Design review: a minibinder for an actinomycete NadR/Ttd14 AAA domain

The binder covers a surface where a helix, several strands and their neighboring loops meet on the target, a NadR/Ttd14 AAA domain-containing protein from Actinomycetes. The sequence shown may be just one domain of that protein. All structures and binding effects here are computed, not measured, and may be mistaken.

Target: MTRRYILTGTPGAGKTSILRRLAQLGHAVVAEAATDVILGRQARGEDAPWTGATKASFIDEVVETQRRRQVAADPTGPGVCFFDRSPVCTHALAVYLGLPVCAALTAELDRIAAEHTYQRQVFFVRNLGFCQPTTTRRFDMAEA

Starting binder, 63 residues: ERRYYDRVERPDVTATARGVERDGIVTATITVTRGDETRTAEMTAPSEDAEILIRAAVEALAE

The two are predicted to dock like this:
Amino acid sequence: MTRRYILTGTPGAGKTSILRRLAQLGHAVVAEAATDVILGRQARGEDAPWTGATKASFIDEVVETQRRRQVAADPTGPGVCFFDRSPVCTHALAVYLGLPVCAALTAELDRIAAEHTYQRQVFFVRNLGFCQPTTTRRFDMAEA
Amino acid sequence: ERRYYDRVERPDVTATARGVERDGIVTATITVTRGDETRTAEMTAPSEDAEILIRAAVEALAE
């Protein structure tokens, strides 16, 4: 049975570098869908796809991309796969930004819960800082 | 209780992970010392694959 772990974390905590190292070590890694959807839309002239009339279709495309990548990443045998965020993270972001929670997102969340697609425990990395007098901006995401 | 330790040492940076398993969950603190600066990160992982994640974290943060 493939064990699918979600990786998330606070900005600047090193999540991208950890995912890169996991891939270098030979583990299956699935890239974050939202970033790729944004870049693709920007290349087609939608500079801010999460705003205006396109925001509902943006969430739909992110969710569809996440589902497609998850299904395509299933290994042939027992293994471990690491996902750079998940539809649970997409739901939390949509609520935080006031974006619509559409039927596609709801259906994917229901599927994930019914099929136990991802491990319940998520890999969370946060930068706690030490010996630095810095103000840390905290953007808490909903638990995945 | 199971404990976890890992360390990556480079010429100008050391990353050390120390963790403890409780109820199937490992909580690990990774301390990265680069020159005179020390930074700390925290991670949680299921115990089943915790060593994979801890190794990747110490190697990545020591880069």
């Amino acid at each position: 049975m493939t064990r699918r772990y979600i990786l998330t974390g606070t900005p600047g905590a090193g999540k991208t570098s950890i995912l890169r190292r996991l891939a270098q070590l030979g583990h299956a890694v699935v890239a974050e869908a939202a970033t790729d959807v944004i870049l693709g839309r920007q290349a087609r002239g939608e500079d801010a796809p999460w705003t205006g009339a396109t925001k509902a279709s943006f969430i739909d495309e992110v969710v569809e991309t996440q589902r497609r990548r998850q299904v395509a990443a299933d290994p042939t045998g027992p293994g471990v796969c690491f996902f750079d965020r998940s539809p649970v993270c997409t739901h939390a972001l949509a609520v935080y930004l006031g974006l619509p929670v559409c039927a596609a997102l709801t259906a994917e969340l229901d599927r994930i819960a019914a099929e136990h697609t991802y491990q319940r425990q998520v890999f969370f990395v946060r930068n706690l800082g030490f010996c630095q007098p810095t103000t840390t901006r905290r953007f808490d995401m909903a638990e995945a | 209780e199971r404990r976890y330790y890992d360390r990556v040492e480079r010429p100008d940076v050391t990353a050390t992970a120390r963790g403890v398993e409780r109820d199937g969950i490992v909580t690990a603190t990774i301390t990265v010392t680069r020159g005179d600066e020390t930074r700390t990160a925290e991670m949680t992982a299921p115990s089943e694959d915790a060593e994979i994640l801890i190794r990747a974290a110490v190697e990545a943060l020591a880069e």

At the start, the binder's fourth strand makes backbone hydrogen bonds with target R126 and L128. Its helix lies over target I18, L22, F82 and F123, and its acidic side chains form salt bridges with target R3, R21 and R126. Each round makes one or more swaps in the template, meaning the best design so far, and is judged against it. Swaps always name binder residues.

Round 1. E37M/A41G leaves predicted binding about the same, so the template stays. Both sites are on the binder's fourth strand. Position 37 has no steady target contact as either glutamate or methionine. Position 41 only grazes the target, at R126 and L128 as alanine and at R126 and N127 as glycine, so there seems to be little contact to lose.

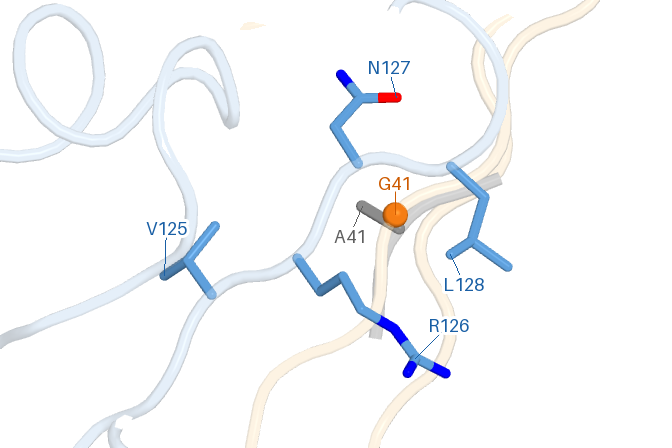
A41G beside target R126, N127 and L128, with the old side chain in gray, the new one in orange and target residues in blue. Here and below, any dashes link polar atoms that lie close in one sampled model; the description keeps to bonds found in a majority of the models.

Round 2. E48L gives a predicted gain and becomes the template. In this binder loop, glutamate both lies against target R3 and forms a salt bridge with it, while leucine keeps only the packing. The hydrocarbon stem of arginine can suit a nonpolar partner, and the charge at 48 may be dispensable because binder D49 also pairs with that arginine.

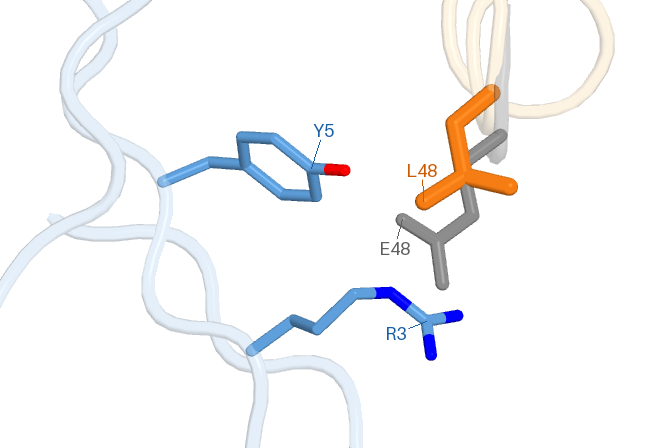
E48L with target R3 and Y5.

Round 3. T38V/T40L is predicted to bind better, and both swaps are carried forward. Binder strand position 40 keeps its backbone hydrogen bonds to target L128 and G129, and trades threonine's extra bond to the G129 backbone for leucine packing on L128. Position 38 brushes target F130 before and after, while binder R39 gains a hydrogen bond to the target G12 backbone. The new nonpolar contact is a plausible cause, but neither swap is tested alone.

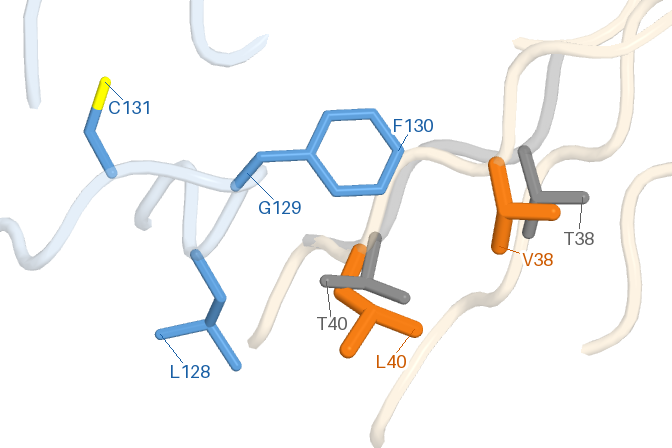
T38V/T40L along target L128, G129, F130 and C131.

Round 4. E42Q/A45N is inferior by the score and is dropped. Glutamine at binder strand position 42 keeps the backbone bond to target R126, but replaces the salt bridge with a neutral hydrogen bond and packing. Asparagine at 45 still rests on target F123, setting a polar amide against an aromatic ring. Either change could account for the loss, which comes despite added contacts from binder L53 to target L22 and F82.

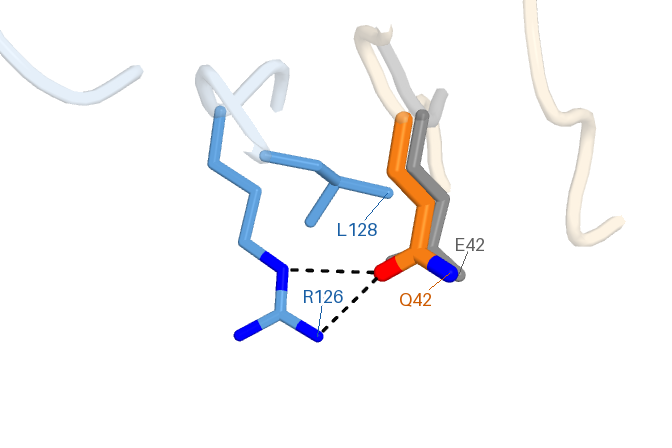
E42Q with target R126 and L128.

Round 5. A56N/A57S brings a large predicted loss, and the template stands. In the binder helix, A56 sits against target R21 and L22, and A57 against target I18. The variant has no reliably placed complex, so its contacts cannot be read. Polar groups may fit poorly on this largely nonpolar face, and both new residues favor a helix less than alanine does.

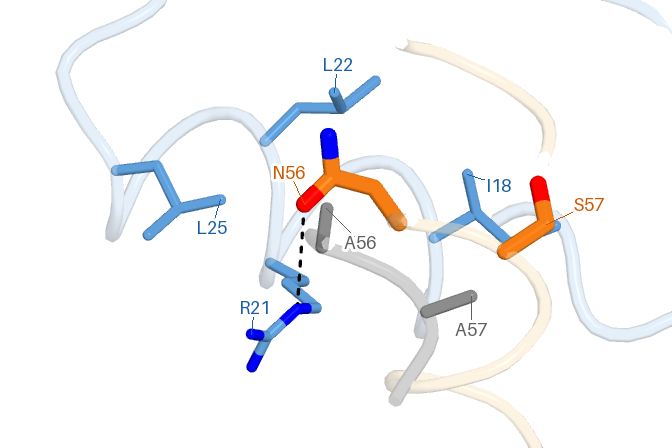
A56N/A57S near target I18, R21, L22 and L25.

Round 6. E42I/E59W is a far poorer predicted binder and is set aside. Isoleucine at 42 keeps the backbone bond to target R126 and the contact with L128, but cannot form the salt bridge. Tryptophan at binder helix position 59 lies on target R21 and L25, giving up the salt bridge to R21, and binder A56 loses its own contact with that arginine. Removing both charge pairs probably costs more than the tryptophan's packing returns.

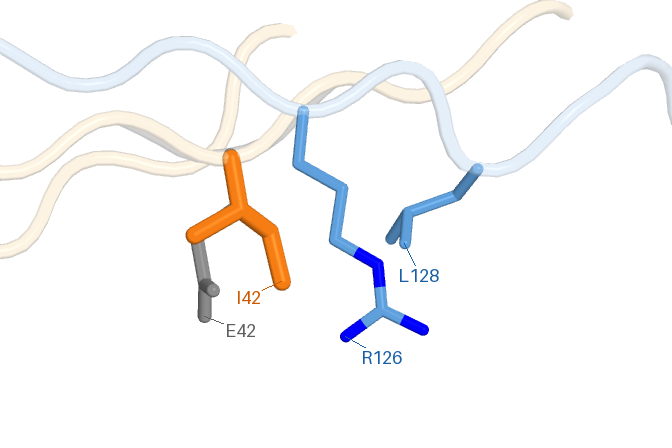
E42I with target R126 and L128, the old binder laid onto the new pose.

Round 7. With A41V, the predicted effect is positive, and valine joins the template. This strand position still touches the target only lightly, now at A13 as well as R126 and L128, while binder L40 gains packing on target C131. Such small contact changes explain little. Valine's preference for strands may help, although glycine's lack of a penalty in round 1 argues for caution.

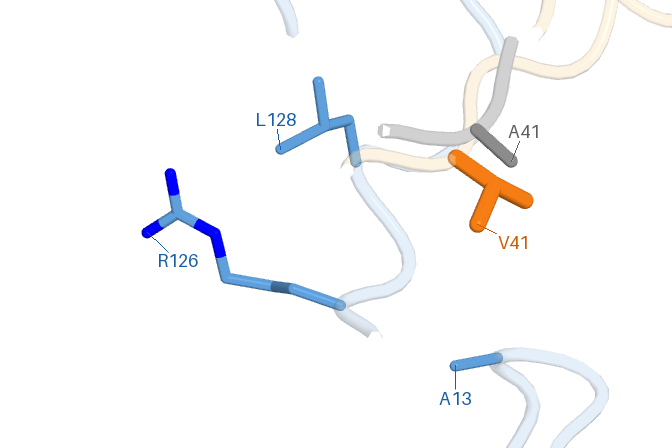
A41V near target A13, R126 and L128.

Round 8. V41F/E59W is predicted to bind worse and is not kept. Phenylalanine at 41 presses on target A13 and N127, where valine made only glancing contacts, and binder R39 loses its hydrogen bond to the target G12 backbone. Tryptophan at 59 again lies on target R21 without a salt bridge. Crowding by the phenylalanine and the missing charge are both possible causes, and this pairing cannot separate them.

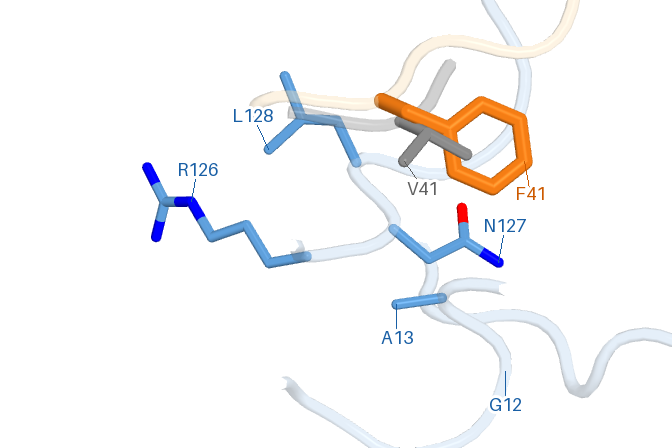
V41F among target G12, A13, R126, N127 and L128.

Round 9. T44V results in a predicted loss, so threonine stays. Both residues make the same backbone hydrogen bond from the binder strand to target F124, and the contacts do not explain the difference. Since the side chains are close in shape, the result suggests that threonine's hydroxyl is preferable to a methyl here.

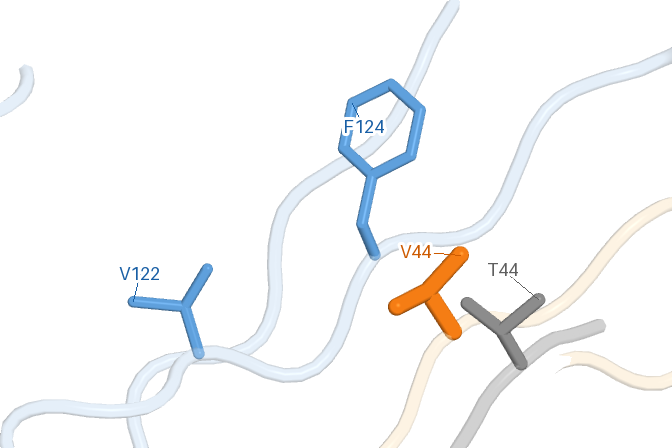
T44V beside target V122 and F124.

Round 10. E42W/A56K is far inferior by the score and is discarded. No dependable pose emerges for the variant. In the template, binder E42 pairs with target R126, and binder A56 fits against target R21 and L22. Tryptophan removes the acid, while lysine brings length and positive charge next to an arginine. Both are plausible liabilities, and neither is isolated.

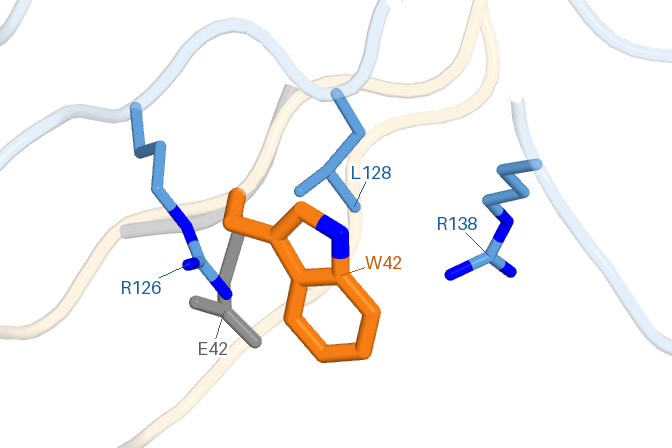
E42W near target R126, L128 and R138, the variant laid onto the earlier design's pose.

Round 11. A45M/L53F is a better predicted binder and takes over as the template. At binder helix position 53, leucine packs against target F123, whereas phenylalanine also reaches L7, I18, L22 and V125. Methionine at strand position 45 keeps alanine's contact with target F123, and binder R39 adds a hydrogen bond to the target A13 backbone. Fuller occupation of the hydrophobic pocket between the target's helix and strands is an attractive explanation, though the credit belongs to the pair.

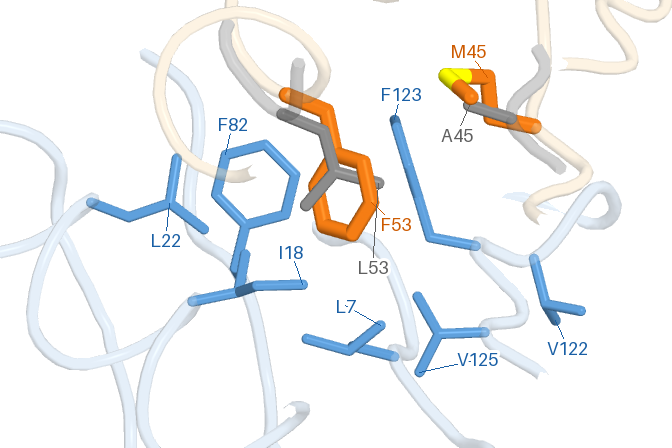
A45M/L53F with target L7, I18, L22, F82, F123 and V125.

Round 12. For M43N/A57V the predicted effect is strongly negative, and the template is unchanged. The partners stay the same: binder strand position 43 on target V125, and helix position 57 on target I18. The cause may therefore lie in the quality of the fit. Asparagine puts a polar group against a hydrophobic side chain, and branched valine is bulkier than alanine and less suited to a helix.

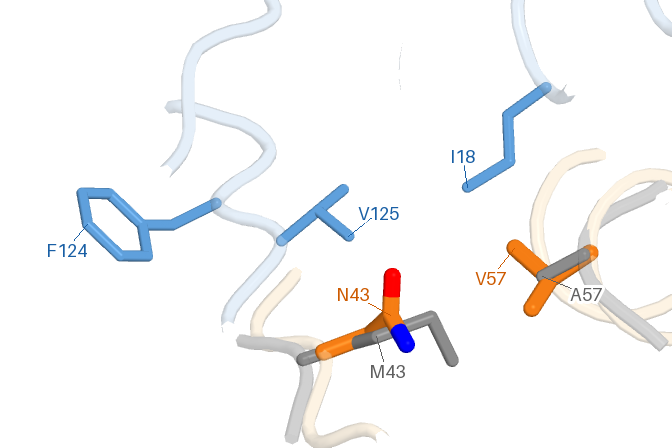
M43N/A57V with target I18, F124 and V125.

Round 13. R39K makes no clear difference to predicted binding, and arginine is retained. On the binder strand, arginine hydrogen-bonds to the backbone of target G12 and A13 and lies against F130, while lysine merely skims G129. Binder E37 also loses its packing on target F130, and binder V38 its backbone bond to target C131. These contacts appear to contribute less than the structure would suggest.

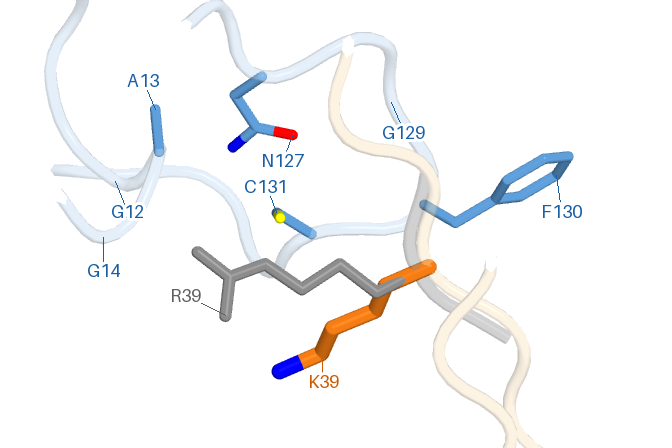
R39K near target G12, A13, G129 and F130.

Round 14. L40Y is about level by the score, so the template keeps leucine. Tyrosine preserves the backbone bonds to target L128 and G129 and the packing on L128. It adds contact with target C131, and binder D36 now meets target P133. The site evidently has room for a ring, but the extra contact brings no clear predicted benefit.

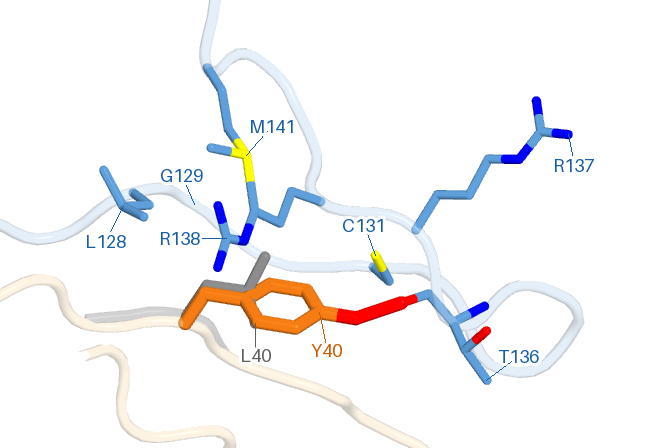
L40Y with target L128, G129, C131 and M141.

Round 15. P46I is predicted to bind far worse and is rejected. At this position late in the binder's fourth strand, proline and isoleucine both contact target Y5, Q121 and F123, so the partners alone do not account for the loss. Proline's compact ring may fit more closely, or its restricted backbone may set up the following binder loop.

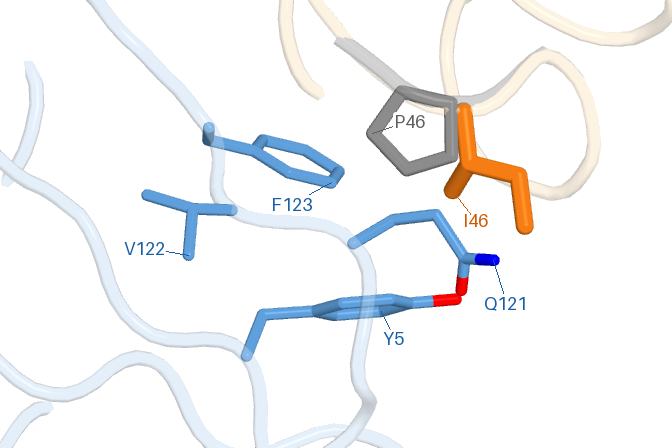
P46I against target Y5, Q121 and F123.

Round 16. G24A has a roughly neutral predicted effect and is not adopted. This binder loop position is at the rim of the interface, in faint contact with target Q121 as either residue. The added methyl seems to be tolerated without finding anything useful to do.

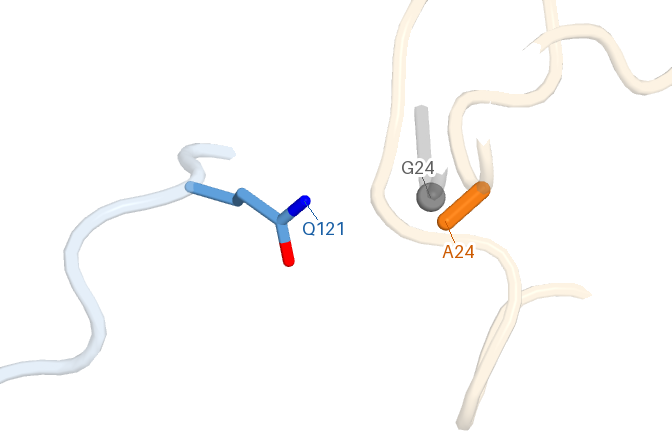
G24A near target Q121.

Round 17. L40F/F53Q produces a large predicted loss, leaving the template in place. Phenylalanine at 40 makes the same contacts that tyrosine did. Glutamine at 53 touches target F82 and F123 but gives up L7, I18, L22 and V125. Elsewhere, binder P46 loses target F123, while binder D36, E42 and M43 gain packing. Because a ring at 40 was tolerated in round 14, the polar residue in the hydrophobic pocket is the likelier cause, though it is not tested alone.

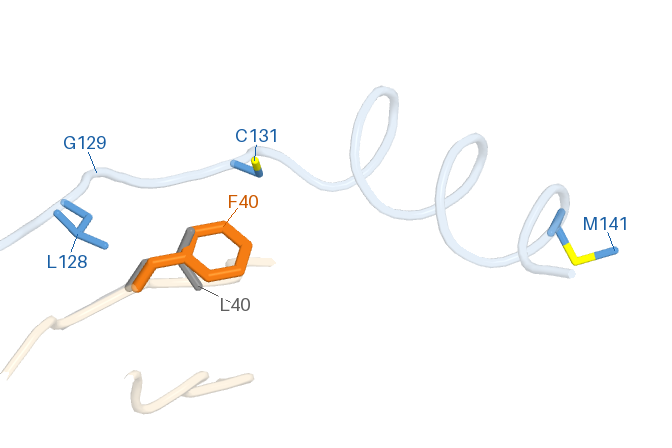
L40F with target L128, G129, C131 and M141.

Round 18. E1S/I52L is superior by the score and becomes the template. Binder position 1 has no steady target contact in either form. Leucine at helix position 52 lies on target H27 and F82, as isoleucine did. Binder F53 gains contact with target F82, while binder R39 loses its bond to the target A13 backbone. Leucine's stronger helix preference may seat this region better, but a contribution from E1S cannot be excluded.

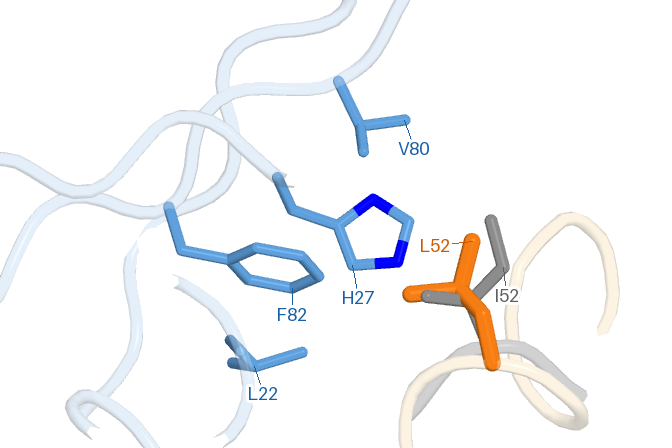
I52L with target L22, H27, V80 and F82.

The best design overall carries E1S/T38V/T40L/A41V/A45M/E48L/I52L/L53F. It is predicted to bind far better than the starting binder, and its interface is modelled with confidence.

Final binder: SRRYYDRVERPDVTATARGVERDGIVTATITVTRGDEVRLVEMTMPSLDAELFIRAAVEALAE

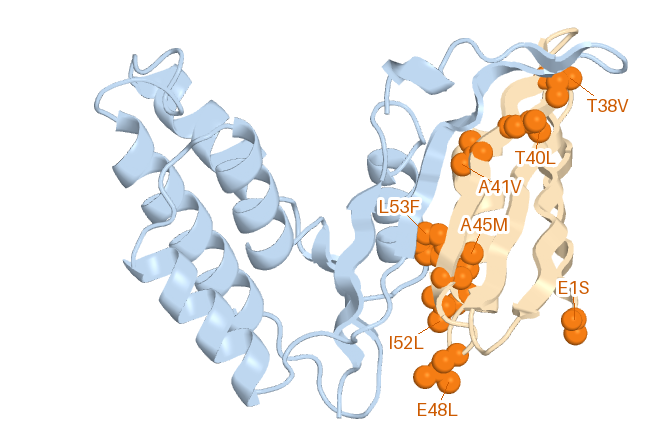
The whole final complex, with the target in pale blue, the binder in pale orange and the side chains that differ from the start as orange spheres.

For this target, the predictions favor a strand paired to the backbone of target F124, R126, L128, G129 and C131, beside a helix that fills the hydrophobic pocket. On the binder helix, they favor phenylalanine at 53, reaching target L7, I18, L22, F82, F123 and V125, with leucine at 52 and small alanines at 56 and 57. On the binder strand, they favor methionines at 43 and 45 over target V125 and F123, and leucine or tyrosine at 40 over target L128. Single swaps support valine at 41, threonine at 44, proline at 46 and leucine at loop position 48. Binder positions 24 and 39 tolerate the conservative changes tried.

The predictions also favor keeping binder E42 and E59 opposite target R126 and R21. Binder D49, which pairs with target R3, is present throughout but untested. The changes to avoid are replacing P46 with isoleucine or T44 with valine and, on evidence from paired swaps only, removing the acids at 42 and 59, placing polar residues at 43, 45 or 53, or putting anything larger or more polar than alanine at 56 and 57.